# A nanobody against an Actinosynnema anti-sigma factor antagonist

The target was an anti-sigma factor antagonist from Actinosynnema. Its binding site was largely helical, with adjoining loops, and mixed nonpolar side chains with serines and acidic residues.

Target sequence: MDGQTGAVTRESDGVLITRITGEVDAASTDPIRAEVLDQLDQATGALVLDLREVVFFGSSGISLLAESYARAQRRGLALAVVADQRAVLRPLQVTGMADSLLIKPTLDEAVEAVRAQARQG

Starting nanobody (VHH): QVQLVESGGGLVQPGGRLRLSCAASGFTSPPTIMQWYRQSPGTERELVAAIILRIGEPDYGDSVKGRFTISRDNAKTTVYLEMNSLKPEDTATYYCSALERLDIYWGRGTQVTVSS

Structure prediction before any mutation:
């Protein structure tokens, strides 16, 4: 089976990592949003959203990131995004969101960044 | 002060049409995305349609695709939702939402009721 649209969460070294795969648009966003917000509600320090397998990232994806950021801020959680591909980076740049999010090109860098942020808090 | 004011809701018969409007004001910078959500009692809020204001790119939920059309008037910072072929399951409070950077704003909602 190829990488169908979805979201799966795992834990790695005390950090929750939600990997999102496929096309993120209004038709696909409901189950993805449910998974991400549920993990934000259950996280104790940090969540990393790994978007490297996303092949389309529309307005609903951008809205999900904003909602996730607001939820993380309310709960005192560190939040980072992993993205290195145009399909995700360009929409974030076009909308001006890239400057406001903690975005790293690799998972290791994102995990390191959220751990550094959590220690400061 | 940021405001989102929805209008255009009402009671219509199945198969009818409505046009919702959402006027946005008070933003320091133009919002990047405006959206319509809906919610029926006892259910979770559902994304209906969204539009990136700068480029006009629309996005639709499966339940409304082909029946609803989102559009924008950037000069007025207003978005519209043209609702055609309305069904009883479209009955809900429809909320306008706007994204300014990472800040999410919501209107009070407008009621749409589709009933015989």
């Amino acid at each position: 089976m190829d990488g169908q649209t979805g979201a799966v969460t795992r834990e790695s070294d005390g950090v929750l990592i939600t990997r999102i795969t496929g096309e993120v648009d209004a038709a696909s966003t409901d189950p993805i949003r449910a998974e991400v917000l549920d993990q934000l509600d259950q996280a104790t320090g940090a969540l990393v959203l790994d978007l490297r397998e996303v092949v389309f990232f529309g307005s609903s994806g951008i809205s999900l990131l904003a909602e996730s950021y607001a939820r993380a801020q309310r709960r005192g959680l560190a939040l980072a995004v992993v993205a290195d591909q145009r399909a995700v980076l360009r929409p974030l740049q076009v909308t001006g969101m890239a400057d406001s999010l903690l975005i790293k090109p690799t998972l290791d860098e994102a995990v390191e960044a959220v751990r550094a942020q959590a220690r400061q808090g | 002060q940021v405001q989102l004011v929805e209008s255009g809701g009402g009671l219509v018969q199945p198969g009818g049409r409505l046009r919702l409007s959402c006027a946005a004001s008070g933003f320091t910078s133009p919002p990047t995305i405006m959206q319509w959500y809906r919610q029926s009692p006892g259910t979770e809020r559902e994304l209906v349609a969204a539009i990136i204001l700068r480029i006009g790119e629309p996005d639709y939920g499966d339940s409304v695709k082909g029946r609803f059309t989102i559009s924008r008037d950037n000069a007025k910072t207003t978005v519209y939702l043209e609702m055609n072929s309305l069904k009883p399951e479209d009955t809900a409070t429809y909320y306008c939402s706007a994204l300014e950077r990472l800040d999410i704003y919501w209107g009070r909602g407008t009621q749409v009721t589709v009933s015989s």

The structures were computed rather than measured, as was every judgment of whether a change strengthened, weakened or preserved binding. Residues were numbered sequentially along each chain, without an antibody numbering scheme.

At the start, the binder's CDR1 and CDR2 loops met target S59 and T95, CDR2 also reached target D25 and A26, and CDR3 covered the area around target A66. Each variant was made from, and compared with, the best design so far, called the parent.

## The surface around target A26 and S59

Consider D59A in CDR2, which was predicted to worsen binding. Binder D59 had rested against target D25 and A26 and hydrogen-bonded to the A26 backbone. Alanine removed a negative charge beside the acidic D25, but also the means of making that bond, and the variant had no reliable bound structure. The bond and packing may have outweighed the repulsion.

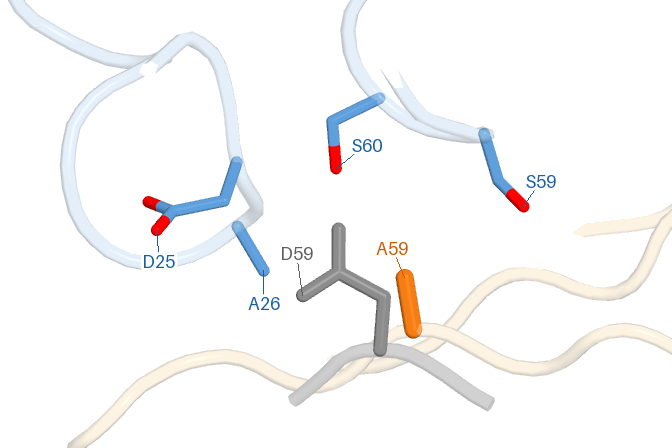
D59A beside target D25, A26, S59 and S60, with the old side chain gray, the new one orange and target residues blue. In every panel, a dashed line is a polar contact in that particular model; the text counts only contacts that most of the models share.

I33P with A50L was evaluated next, and the prediction was strongly unfavorable. In the parent, CDR1's I33 lay against target S59 and I62, while CDR2's A50 only grazed S59. Proline may have distorted the backbone, or leucine crowded the interface, but the variant's placement was too uncertain to tell.

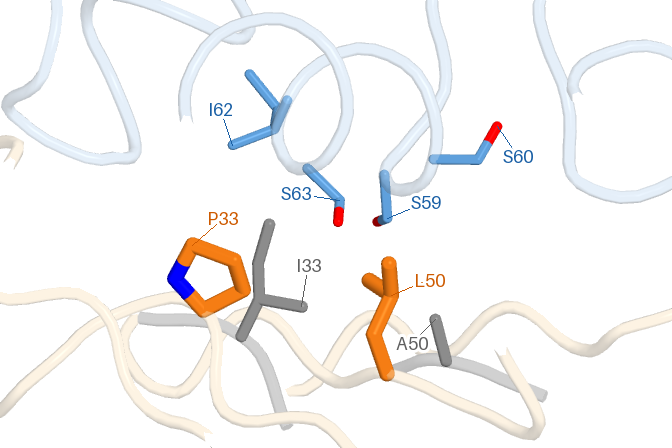
I33P and A50L beside target S59, S60, I62 and S63.

All told, the variant with A50D and I104L was expected to bind more weakly. Binder I104, in CDR3, had packed against target A66 and E67. Leucine altered that side chain's branching, while aspartate put a charge where the parent approached target S59. Either might have been costly, and no dependable structure emerged.

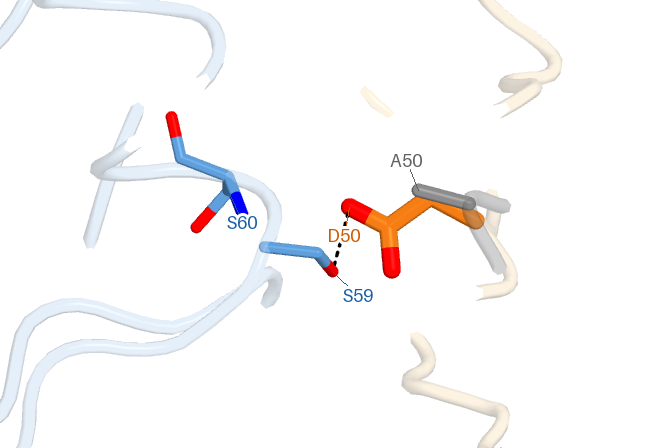
A50D beside target S59 and S60.

After D59L, the binder was predicted to hold the target far more loosely than the parent did. Leucine resembles aspartate in shape, but its side chain cannot hydrogen-bond to the backbone of target A26. Its own contacts could not be established, though the result suggested that shape alone was insufficient here.

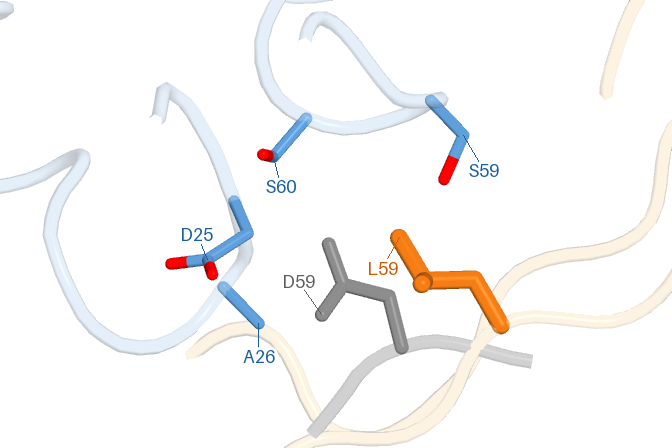
D59L beside target D25, A26, S59 and S60.

For D59Y, the forecast was a large impairment, again without a trustworthy bound arrangement. Tyrosine can form hydrogen bonds, but its hydroxyl sits beyond a bulky ring and probably could not reproduce aspartate's short reach to target A26. The starting design remained the parent.

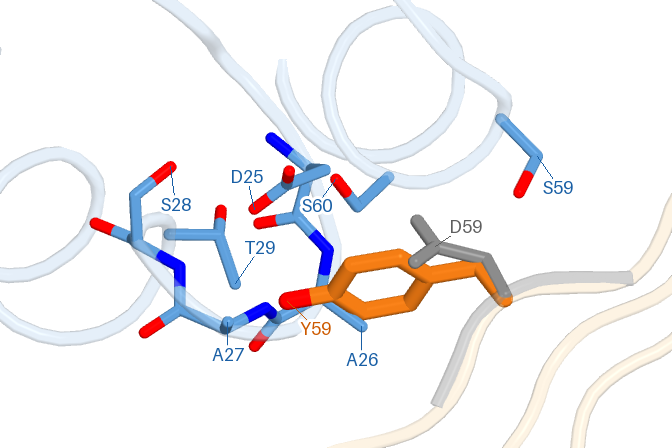
D59Y laid onto the parent's pose, near target D25, A26, A27, S59 and S60.

## The helical surfaces around target A66 and T95

Consider T32R with I104F, a pair predicted to improve binding. In CDR1, binder T32 had packed against target T95, whereas arginine hydrogen-bonded to that residue's backbone. In CDR3, phenylalanine kept isoleucine's contacts with target A66 and E67 and added S63, its broad ring apparently covering more of the helix. Binder D59 also gained a hydrogen bond to target S60. Neither change could be credited alone, and both entered the new parent.

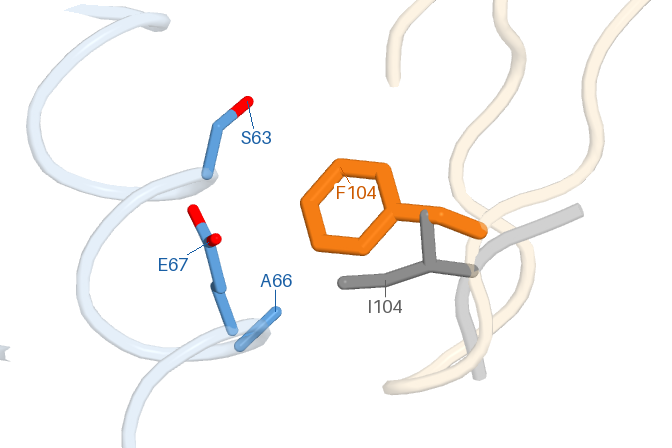
I104F beside target S63, A66 and E67.

When R32Q and I52D were evaluated together, the computed call was unfavorable. Glutamine lost arginine's backbone bond and only brushed target T95 and M97. In CDR2, isoleucine's packing against target S59 and T95 faded to marginal contact with aspartate, and binder I55 stopped packing against target V94. Both the shorter reach at position 32 and the replacement of a nonpolar group by a charge at 52 were plausible causes.

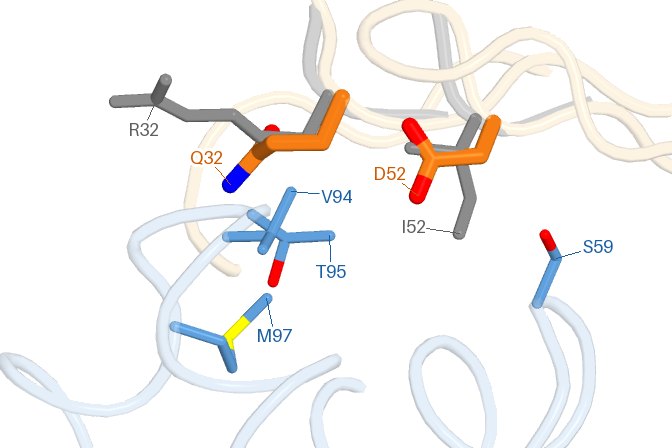
R32Q and I52D beside target S59, V94, T95 and M97.

Overall, the CDR3 variant with L99N and R101Q was modelled as binding far more weakly. Binder L99 had sat against target A66, while binder R101 only skimmed target A66 and M97. A polar amide seemed a poor partner for alanine's methyl group, but with paired changes and no reliable complex, that remained an inference.

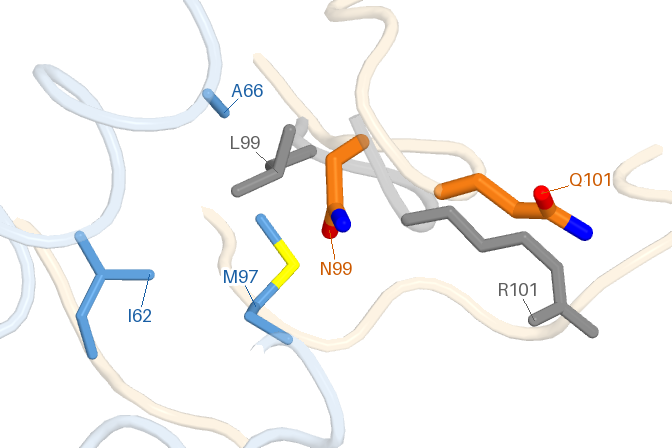
L99N and R101Q beside target I62, A66 and M97.

After R54M in CDR2, the binder was expected to hold on about as tightly as the parent. Arginine's hydrogen bond to the backbone of target V94 gave way to a faint contact from methionine, suggesting that the bond had contributed little on balance. The change was not kept.

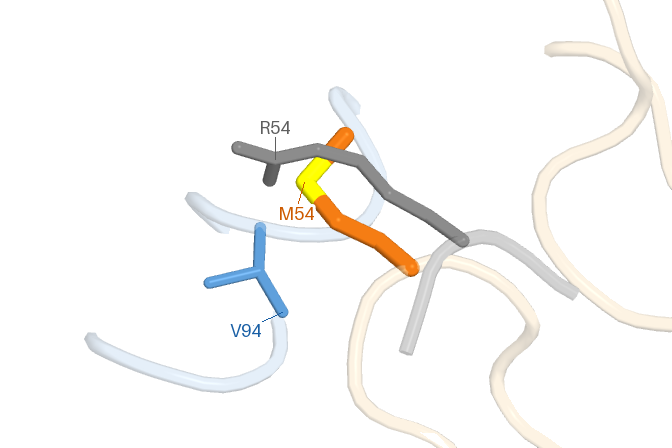
R54M beside target V94.

The prediction for L99V was a probable impairment. Leucine had packed against target A66, and valine touched target S63 and M97 as well. Binder L47 gained contacts with target T29 and S60, binder L102 reached target L101, and binder D59 no longer held its charge close to target D25. These apparent gains did not explain the result.

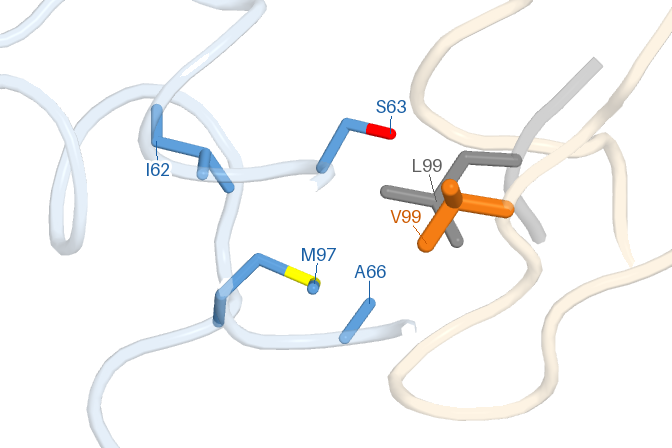
L99V beside target I62, S63, A66 and M97.

Consider F104Q, which was computed to weaken binding. The binder's ring had covered target S63, A66 and E67, whereas glutamine made no lasting contact. This stretch of helix seemed to suit a broad nonpolar face better than a flexible polar chain.

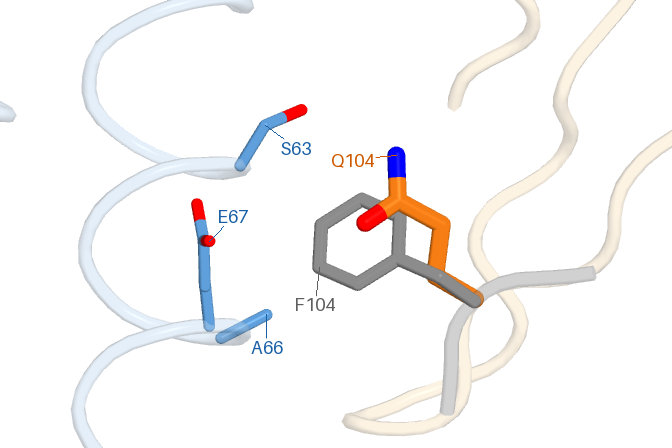
F104Q beside target S63, A66 and E67.

## Target V94 to L101 and the surrounding contacts

D59L with L102Y was assessed, and the prediction was strongly unfavorable. Binder D59 had hydrogen-bonded to target A26 and S60, and CDR3's L102 had nestled against target A66, Y69, M97 and S100. The variant could not be placed with confidence. Because D59L alone had already fared very poorly, the result said little about tyrosine at 102.

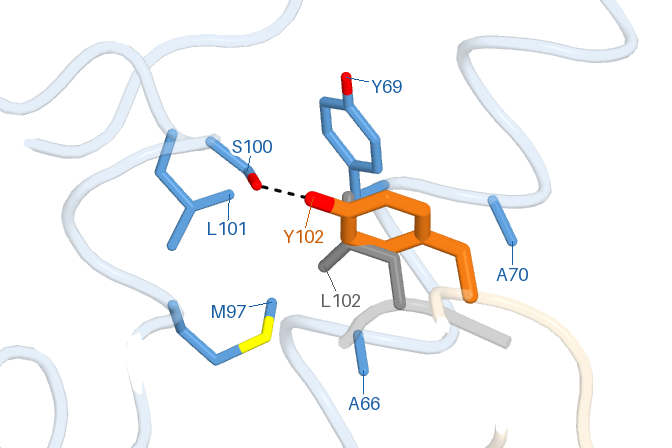
L102Y beside target A66, Y69, A70, M97, S100 and L101.

All told, the variant with R54Y and I55T was predicted to bind much like the parent. These CDR2 positions gave up, respectively, a backbone hydrogen bond and packing with target V94, keeping only glancing contact. Binder R101 gained a hydrogen bond to target S100. Either that compensated or the V94 contacts mattered little, and the parent was retained.

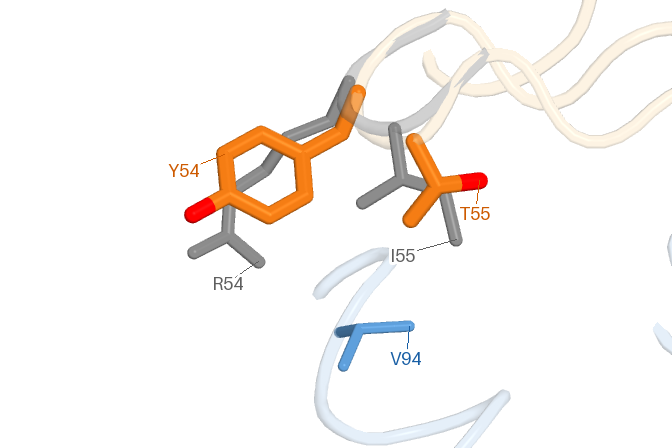
R54Y and I55T beside target V94.

After R101V and F104A, the modelled grip was looser than the parent's. Valine, like arginine before it, only brushed target A66 and M97, with a similarly light touch on S100. Alanine lost the ring's packing against target S63, A66 and E67, which seemed the likelier cause given the F104Q result.

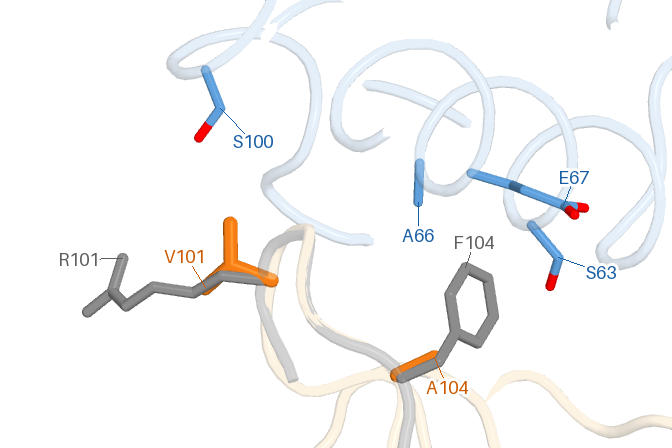
R101V and F104A beside target S63, A66, E67 and S100.

For R101G, the forecast was a large improvement, and this variant became the parent. Arginine had grazed target A66 and M97, and glycine grazed only M97. Elsewhere, binder R32 gained a hydrogen bond to target S100, and binder I33 shifted from target I62 to S63. Binder D59 lost its bond to target S60, and binder D62 its contact with target A27.

These exchanges did not readily explain so large a gain. Glycine may have let CDR3 adopt a more comfortable backbone shape, or removed a side chain that was in the way.

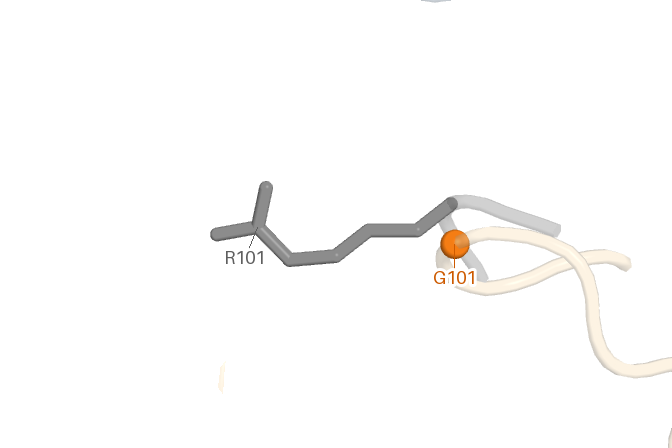
R101G, with no target residue near enough to be drawn.

Consider D59N with L99N, which was expected to worsen binding greatly. In the parent, binder D59 still bonded to the backbone of target A26, and binder L99 rested on target A66. The variant yielded no dependable complex. Since L99N had also appeared in an earlier steep decline, the cost of neutralizing position 59 could not be isolated.

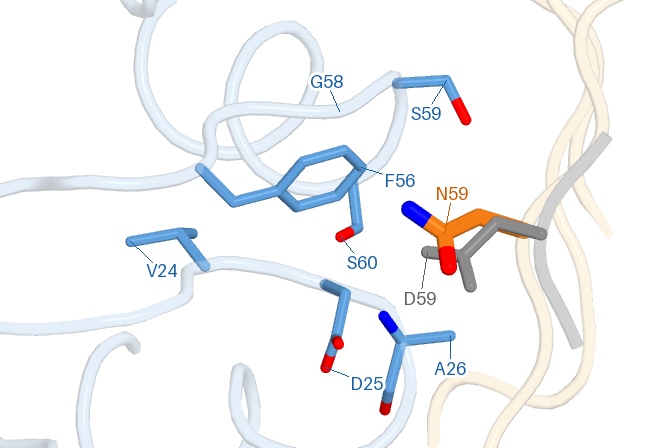
D59N among target residues including D25, A26, F56, S59 and S60.

R54A with L102F was evaluated, and the computed call was favorable, so both were kept. Binder L102 had packed against target A66, Y69 and M97, and phenylalanine extended this to target S100 and L101. Alanine gave up arginine's bond and packing with target V94, retaining only a light touch.

Elsewhere, binder R32 traded its bond to target S100 for packing against target T95, and binder I33 regained target I62. Binder Q35 lost its bond to target S63, and binder I52 its packing against target T95. The larger ring plausibly filled a mostly nonpolar patch better, although neither change was tested alone.

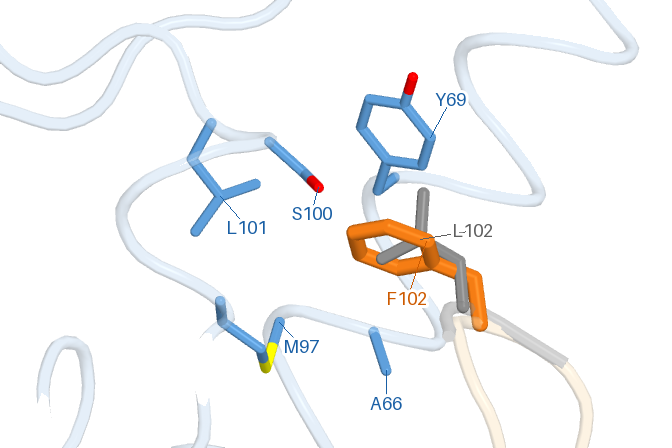
L102F beside target A66, Y69, M97, S100 and L101.

## The interface as a whole

The best design carried T32R, R54A, R101G, L102F and I104F. It was predicted to bind far better than the start, with a confidently modelled interface.

Final sequence: QVQLVESGGGLVQPGGRLRLSCAASGFTSPPRIMQWYRQSPGTERELVAAIILAIGEPDYGDSVKGRFTISRDNAKTTVYLEMNSLKPEDTATYYCSALEGFDFYWGRGTQVTVSS

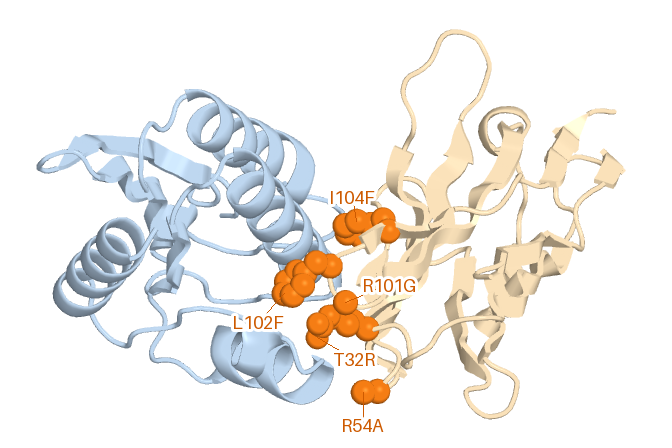
The final complex, with the target pale blue, the binder pale orange and side chains that differ from the start as orange spheres.

The predictions favored nonpolar coverage of the helical surface around target A66, supplied by leucine at binder position 99 and phenylalanines at 102 and 104. Glycine at binder position 101 gave the only improvement traceable to a single change. Beside target A26, aspartate was preferred at binder position 59 despite the neighboring negative charge. The favored design also used binder R32 to reach the backbone of target T95 and G96, and binder I33 and I52 to pack around target S59, though these positions were only changed in pairs. Binder position 54 tolerated quite different side chains.

On the binder, the predictions argued against alanine or bulky nonpolar and aromatic residues at 59, valine at 99 and glutamine at 104. Less directly, paired changes cautioned against asparagine at 99, alanine at 104, proline at 33, added bulk or charge at 50, and aspartate at 52.